The binder covers a face of a MoaD family protein from a Candidatus Bathyarchaeota archaeon, where largely nonpolar strands are bordered by charged residues and a glycine-rich tail.

Target sequence: MSVRVRVLLHANFRETVGKREIIEEINSNSTLRDILDKLAQKYGRDFKQIVDPGTGAISLEFLVSINGRIMRDANVKLNNDDVLILSIPVGGG

The starting binder, a 67-residue minibinder with three helices: DDGMSPARRREVWRELYPIFGKIREAADRGDQAGLTAHLDELDEYARENRPSARFVRRVARAFNAEQ

The predicted pose of the binder on its target:
């Protein structure tokens, strides 16, 4: 069973992919880390930098949000129709 | 080396900081529409002014460290 996630791309992510938005279908038990790893495989190293591979923590140099909520940990489950935002400006402190 | 003069770096910094502030405020209140709008504002600035992407990330890092 799969879920569909809207990924809104800003900054360098938009330039790398060439689109403002993409739709990703992923396994229903997938996490934010899983979708970010998939994007890194498809589009390259820019997406690899978002998450610390050892801890799952999201780098402070990136903004990652799910449905408007800023994420600091990539080990969170994704739900169908989630809206993921990826950009380079600001994370919280 | 980001390819920008010191004067241009100062101007880009001055223009970016208020936009980062708006993004931070929208994110703090969970405002997805505002977050998208201010991120679009940032993208528009970058497209029109073509600052070094590396420098933009440096400004973002400095803004975040100000916490």
């Amino acid at each position: 069973m799969s879920v569909r996630v809207r990924v809104l791309l800003h900054a360098n992510f938009r330039e790398t992919v060439g689109k403002r938005e993409i739709i990703e279908e992923i396994n229903s038990n997938s996490t934010l880390r899983d979708i970010l790893d998939k994007l890194a495989q498809k589009y390259g190293r820019d997406f690899k930098q978002i998450v610390d591979p050892g801890t799952g923590a999201i780098s402070l140099e990136f903004l990652v949000s799910i449905n408007g909520r800023i994420m600091r940990d990539a080990n969170v489950k994704l739900n169908n129709d989630d809206v993921l935002i990826l950009s380079i400006p600001v994370g919280g402190g | 080396d980001d390819g920008m003069s010191p004067a241009r770096r100062r101007e880009v910094w001055r223009e970016l900081y208020p936009i980062f502030g708006k993004i931070r405020e929208a994110a703090d209140r969970g405002d997805q529409a505002g977050l998208t709008a201010h991120l679009d504002e940032l993208d528009e600035y970058a497209r029109e002014n073509r600052p070094s992407a590396r420098f933009v990330r440096r400004v973002a890092r400095a803004f975040n460290a100000e916490q």

All complexes are computed, and every effect on binding is judged from those models rather than measured. Each step makes one mutation in the running best, and only improvements are carried forward.

## Step 1: Leu35Trp

Would Leu35Trp be expected to disrupt binding? Yes, predicted binding is weaker. Leu35, in the binder's second helix, rests on target Ile85. With tryptophan, the model finds no reliable placement for the binder, so the new contacts are uncertain; the large ring may simply not fit.

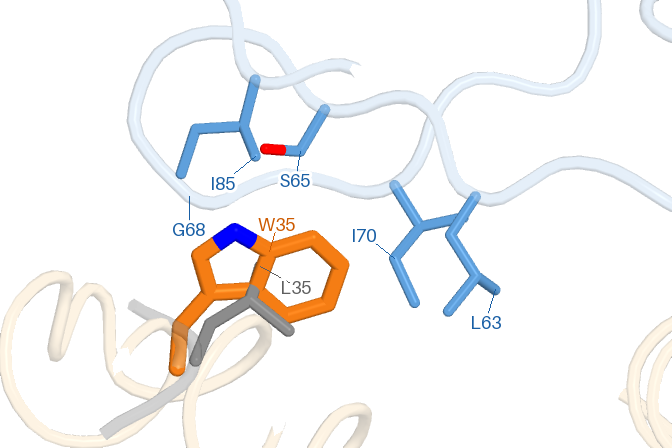
Leu35Trp is shown with the old side chain gray, the new one orange, and target residues, including Leu63, Ile70 and Ile85, blue. Throughout, dashed lines are the polar contacts of just the one model drawn; some don't hold up in repeat predictions, and the text doesn't count them.

## Step 2: Ala53Ser

Hypothetically, would Ala53Ser make the binder worse or better? Better, by prediction, and it joins the running best. Ala53, in the third helix, has no consistent contact, whereas serine grazes target Val90, Gly91 and Gly93. A small hydroxyl may suit the tail's exposed backbone, though such light contact explains little.

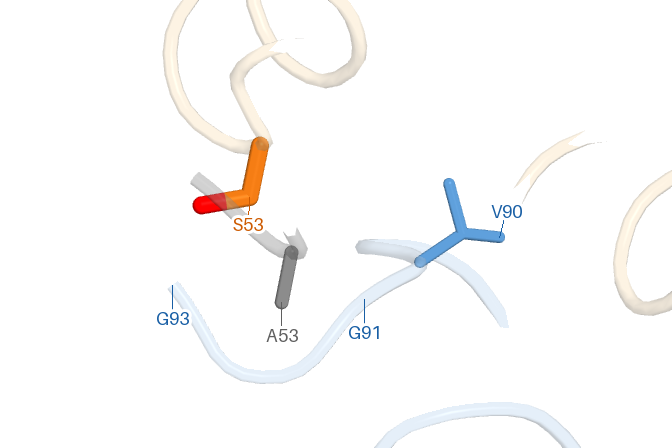
Ala53Ser appears with target Val90, Gly91 and Gly93.

## Step 3: Leu39Glu

What does Leu39Glu mean for binding? Greatly reduced binding is predicted. Leu39, in the second helix, lies against target His10, Leu63, Ile85 and Ser87. Glutamate keeps His10 and hydrogen-bonds to Ser87 but loses both nonpolar partners. Binder Ile23 picks up Leu63, which apparently cannot offset placing a charge in this greasy patch.

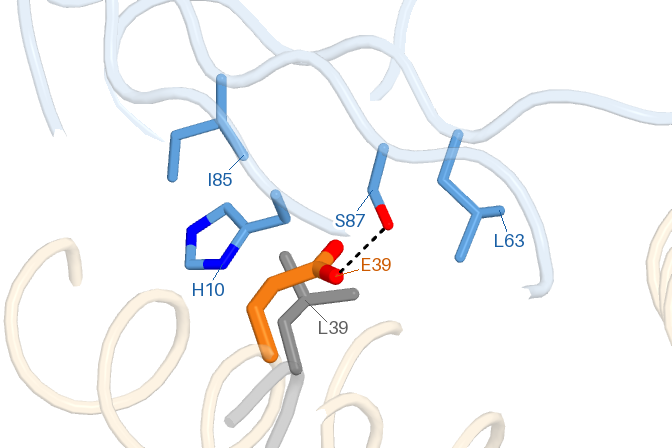
Leu39Glu appears with target His10, Leu63, Ile85 and Ser87.

## Step 4: Ala27Glu

Would Ala27Glu disrupt binding? Yes, severely, in the prediction. Both alanine and glutamate at this first-helix position touch target Ile70, so no lost contact explains the drop. A longer, charged side chain probably sits poorly against that hydrophobic residue.

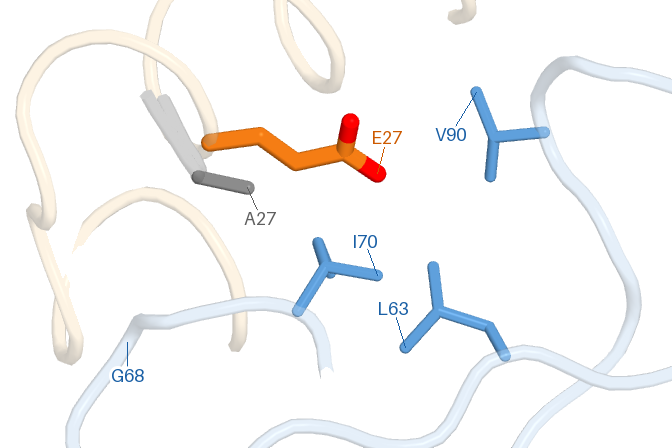
Ala27Glu appears with target Leu63, Gly68, Ile70 and Val90.

## Step 5: Asp40Arg

Would Asp40Arg leave the binder worse or better? Much worse, the model suggests. Asp40, in the second helix, forms salt bridges with target Arg14 and Arg20. Arginine loses both and brings its positive charge close to Arg20, likely turning attraction into repulsion.

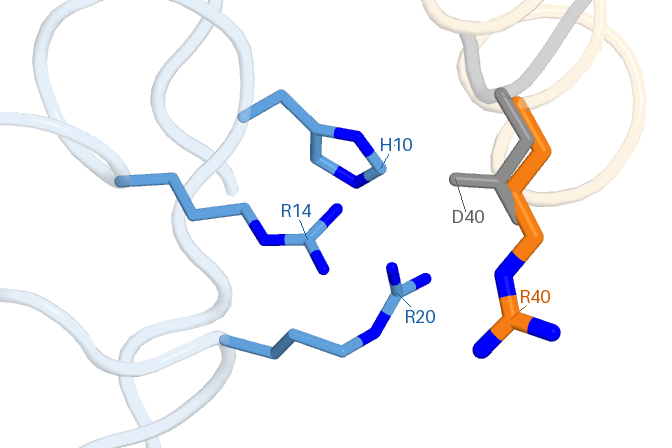
Asp40Arg appears with target His10, Arg14 and Arg20.

## Step 6: Ala60Gly

What is the consequence of Ala60Gly? Reduced binding is expected. The methyl group of Ala60, in the third helix, leans on target Glu61. Glycine makes no lasting contact, and binder Asn64 stops packing against target Leu60. Glycine's flexibility may also loosen the helix.

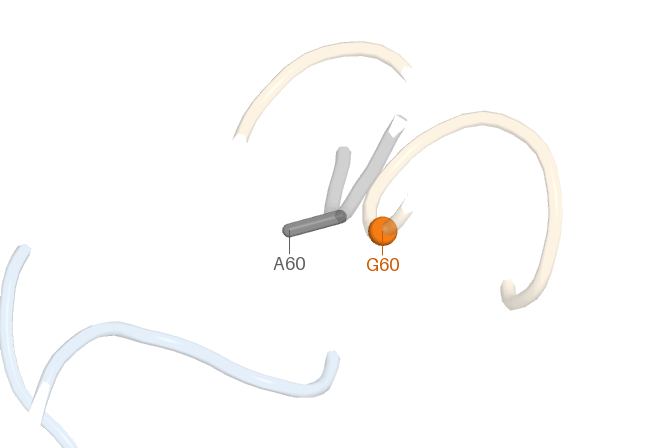
Ala60Gly is shown with the old binder laid onto the new pose and no target residue near enough to draw.

## Step 7: Val56Gln

Would Val56Gln interfere with binding? Yes, modelled binding declines. Val56, in the third helix, sits against target Val90. Glutamine keeps that contact and adds hydrogen bonds to the backbone of Val90 and Gly91. Those bonds may not repay the cost of stripping water from a flexible, polar side chain.

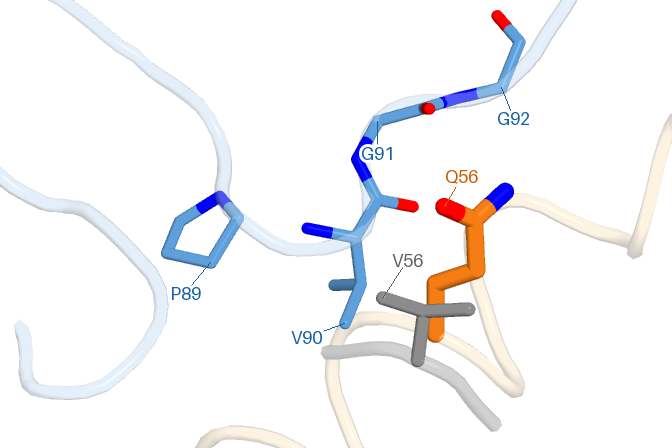
Val56Gln appears with target Pro89 through Gly92.

## Step 8: Arg61Asn

Hypothetically, is the binder worse or better with Arg61Asn? Worse, as computed. Arg61, in the third helix, lies along target Leu60 and Glu61 and forms a salt bridge with the latter. Short, neutral asparagine only brushes target Pro89, and binder Asn64 also lets go of Leu60. New contacts elsewhere, including binder Arg24 with the target's tail, apparently fail to compensate.

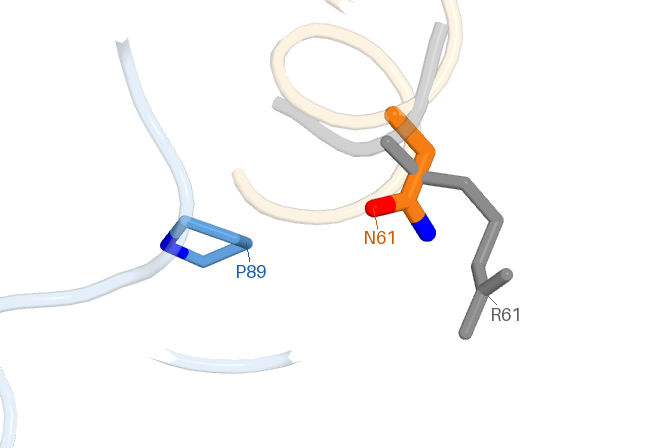
Arg61Asn appears with target Pro89, the old binder laid onto the new pose.

## Step 9: Arg57Trp

How does Arg57Trp affect binding? Predicted binding falls. Arg57, in the third helix, touches target Pro89 and pairs with the charge of Glu61. Tryptophan instead meets target Asn12, Phe62 and Ile88. Binder Asn64 shifts from target Leu60 to Pro89, and binder Asp40 loses target Arg14, suggesting a less favorable seating of the whole binder.

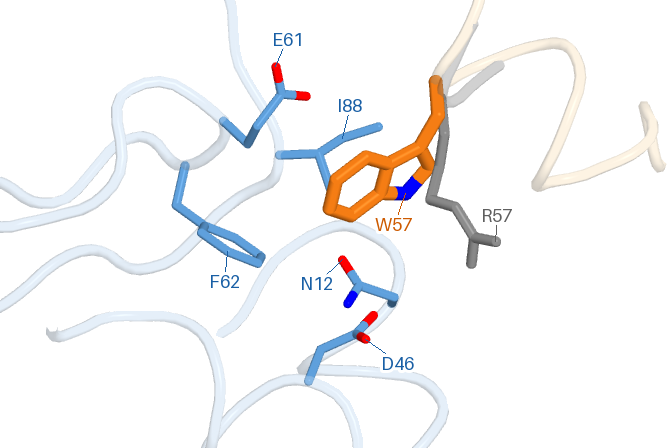
Arg57Trp appears with target Asn12, Asp46, Glu61, Phe62 and Ile88, the old binder laid onto the new pose.

## Step 10: Ala46Leu

Would Ala46Leu disrupt binding? Yes, a large loss is predicted. Ala46, in the second helix, nestles against target Val90. Leucine contacts Pro89 instead, and binder Asp40 loses both salt bridges. The extra bulk probably nudges the helix out of position.

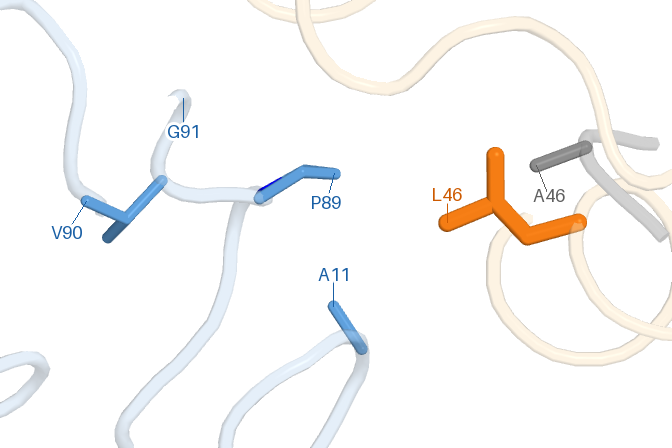
Ala46Leu appears with target Ala11, Pro89, Val90 and Gly91.

## Step 11: Arg57Gln

Would Arg57Gln make for a worse or a better binder? A worse one, by prediction. Glutamine gives up the salt bridge and the contact with target Pro89, only skimming target Glu61, while binder Asn64 detaches from target Leu60. Polarity without charge seems insufficient here.

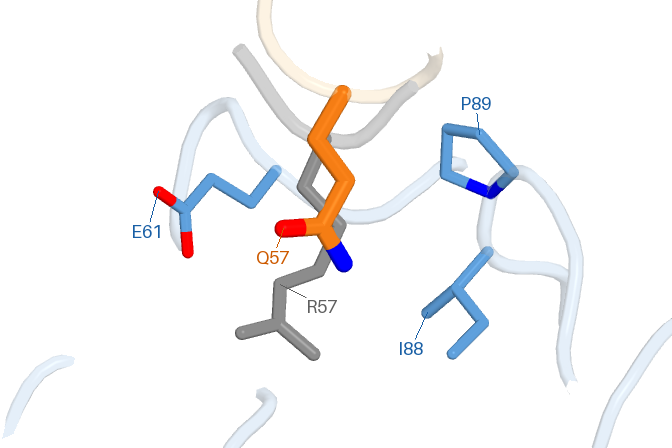
Arg57Gln appears with target Glu61, Ile88 and Pro89.

## Step 12: Asn64Met

What follows for binding from Asn64Met? Enhanced binding is predicted, and the mutation is carried forward. Asn64, late in the third helix, touches target Leu60 and hydrogen-bonds to its backbone. Methionine gives up that bond but spans target Leu60, Leu63 and Ile70, while its own backbone bonds to target Arg72. A long, pliable nonpolar side chain appears to fill this hydrophobic patch better.

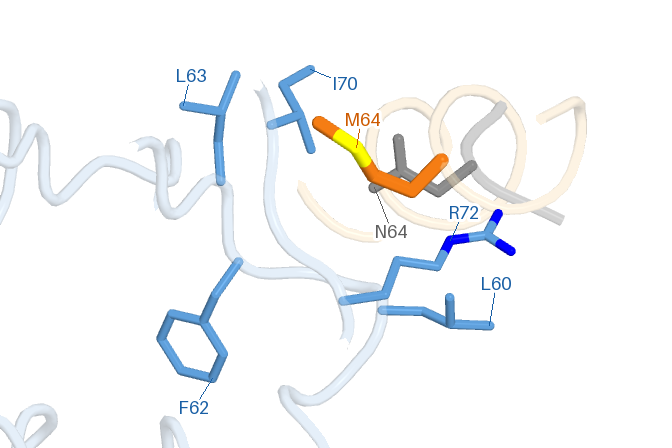
Asn64Met appears with target Leu60, Phe62, Leu63, Ile70 and Arg72.

## Step 13: Arg57Phe

Would Arg57Phe disturb binding? Yes, modelled binding drops sharply. Arg57 now touches target Val90 and still pairs with Glu61. Phenylalanine lies against target Leu60 and Glu61 without a salt bridge, and binder Arg61 stops packing on both. All three replacements at position 57 remove the positive charge, a plausible common cause.

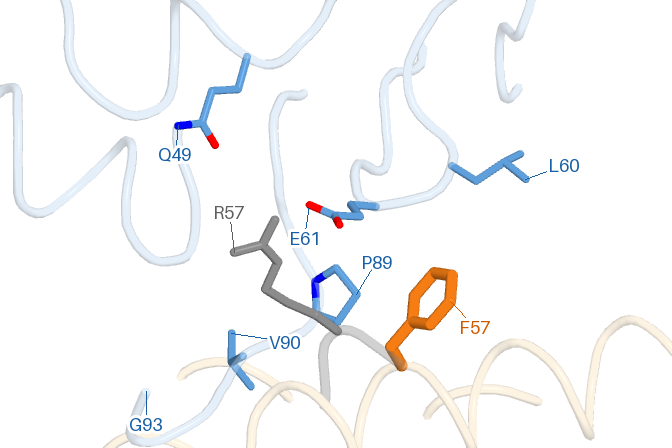
Arg57Phe appears with target residues including Leu60, Glu61, Pro89 and Val90.

## Step 14: Leu39Ser

Hypothetically, would Leu39Ser make binding worse or better? Far worse, as computed. Like glutamate, serine keeps target His10 and bonds to Ser87 but abandons Leu63 and Ile85. Binder Met64 also loses target Ile70. Since serine is neutral, missing hydrophobic contact probably matters in both variants.

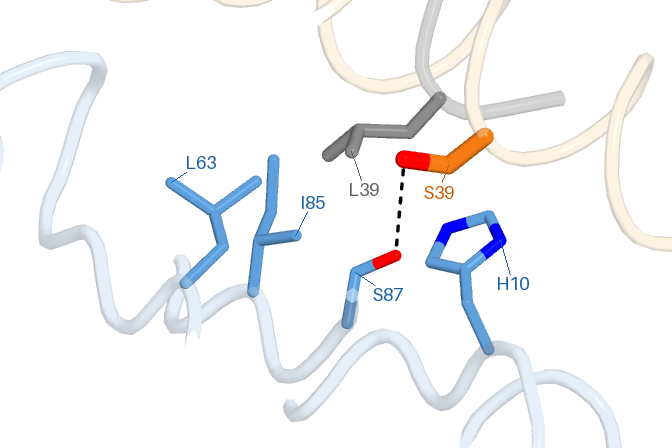
Leu39Ser appears with target His10, Leu63, Ile85 and Ser87.

## Step 15: Val56Ala

What does Val56Ala do to binding? It reduces predicted binding. Val56 rests on target Pro89 in the running best; alanine touches Val90 instead, and binder Arg61 loses target Leu60. Together with the glutamine result, this suggests a preference for moderate nonpolar bulk beside the tail.

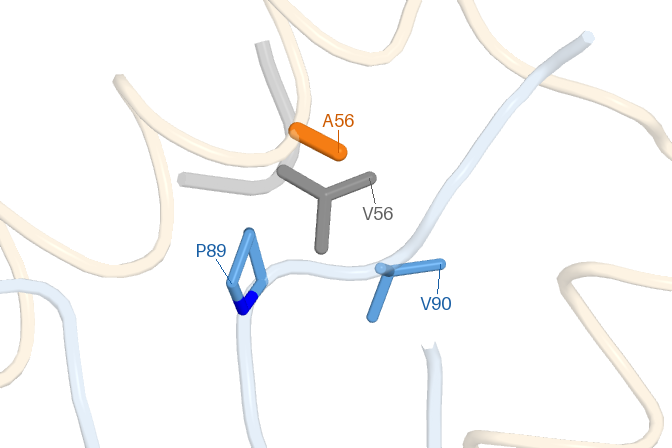
Val56Ala appears with target Pro89 and Val90.

## Step 16: Ala65Arg

Would Ala65Arg disrupt binding? No, predicted binding looks about the same, and alanine stays. At the end of the third helix, Ala65 only grazes target Leu60, and arginine just grazes Leu60 and Arg72. This rim position probably lets a long side chain escape into solvent.

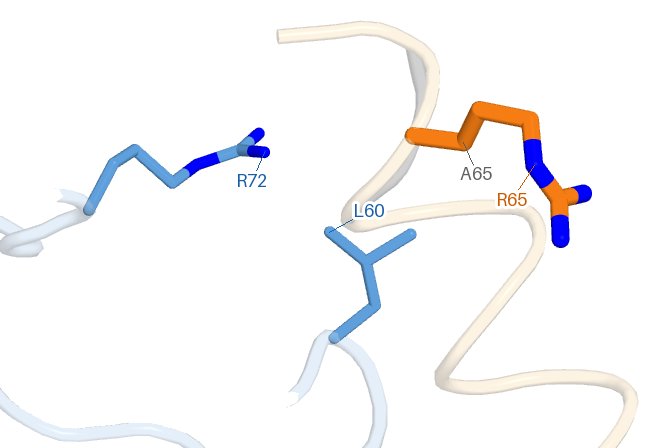
Ala65Arg appears with target Leu60 and Arg72.

## Step 17: Leu39Phe

Is the binder worse or better with Leu39Phe? Worse in the model, though less so than with glutamate or serine. Phenylalanine retains all of leucine's partners, but binder Leu35 loses target Ile85 and binder Asp28 loses target Arg69. The ring seems to offer suitable chemistry in too bulky a shape.

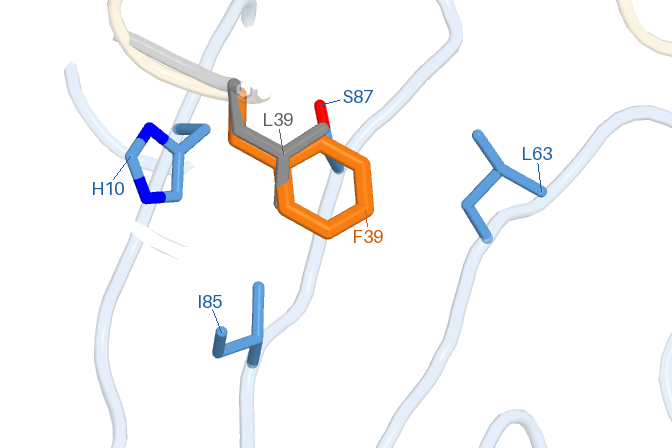
Leu39Phe appears with target His10, Leu63, Ile85 and Ser87.

## Step 18: Asp28Gln

What is the binding consequence of Asp28Gln? Predicted binding is essentially unaltered, so aspartate stays. Asp28, in the first helix, hydrogen-bonds to target Arg69 through its backbone. Glutamine holds no stable contact, while binder Phe20 and Leu42 gain target Ile88. Either the bond matters little or these gains balance its loss.

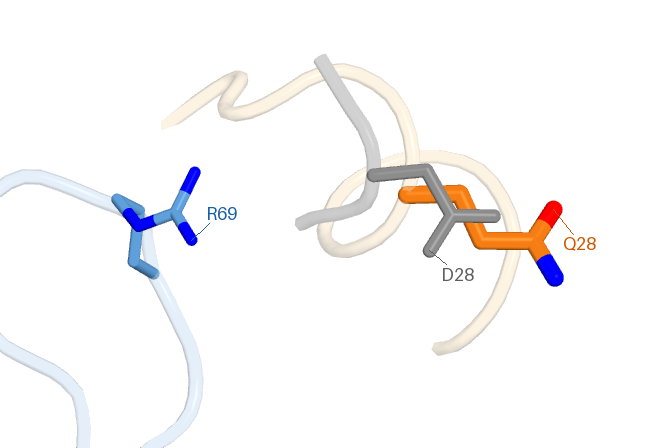
Asp28Gln appears with target Arg69.

## Step 19: Gln32Val

Would Gln32Val disrupt binding? No, it greatly enhances predicted binding and is kept. Gln32, early in the second helix, touches target Val83 and hydrogen-bonds to the backbone of Gly68. Valine trades these for contact with target Asn67. Binder Leu35 gains target Leu63, and binder Phe20 and Leu42 gain Ile88, although binder Leu39 loses Ile85 and Val56 loses Pro89. The compact side chain may let the helices settle more snugly.

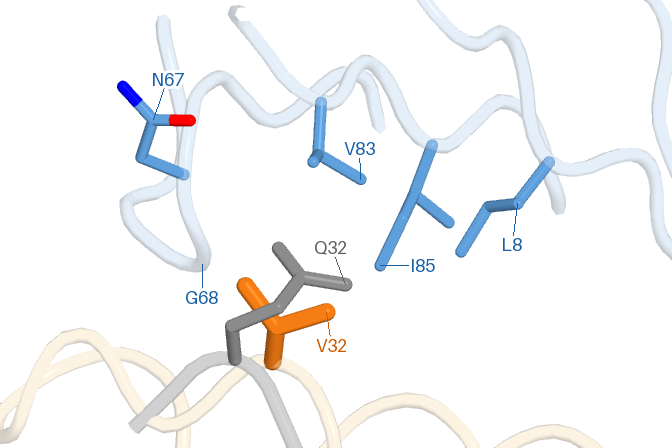
Gln32Val appears with target Leu8, Asn67, Gly68, Val83 and Ile85.

## What the target wants

The best design overall carries Gln32Val/Ala53Ser/Asn64Met. Its interface is modelled confidently, and its predicted binding is far better than that of the starting binder.

Final sequence: DDGMSPARRREVWRELYPIFGKIREAADRGDVAGLTAHLDELDEYARENRPSSRFVRRVARAFMAEQ

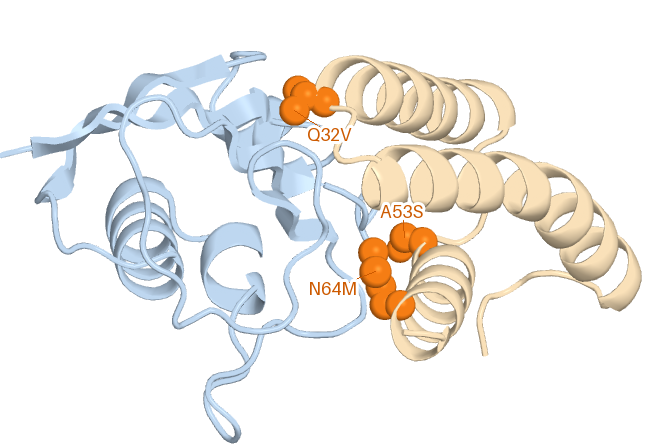
The final complex is shown with the target pale blue, the binder pale orange and the mutated side chains as orange spheres.

The predictions favor a nonpolar center of well-fitted side chains. Binder Leu35, Leu39 and Met64 converge on target Leu63, with Leu35 also covering Ile85 and Met64 reaching Leu60 and Ile70. Compact Val32 suits the loop at target Asn67. Along the tail, the models favor Val56 against target Val90 and Ser53, which finally hydrogen-bonds to the backbone of Gly92. Alanine suits binder positions 27, 46 and 60.

Around this center, the predictions favor complementary charges. Binder Asp40 faces target Arg14 and Arg20, with the untested Asp43 bonding to His10 and Ala11. Binder Arg57 and Arg61 both meet target Glu61, though only Arg61 keeps its salt bridge in the final model. Binder positions 28 and 65 tolerate the one change tried at each.

The predictions disfavor aromatic rings at binder positions 35, 39 and 57, polar residues at 39 and 56, glutamate at 27, extra bulk at 46, trimming 56 or 60, reversing the charge at 40, and neutralizing either arginine. In these models, a new hydrogen bond does not make up for a poorer nonpolar fit.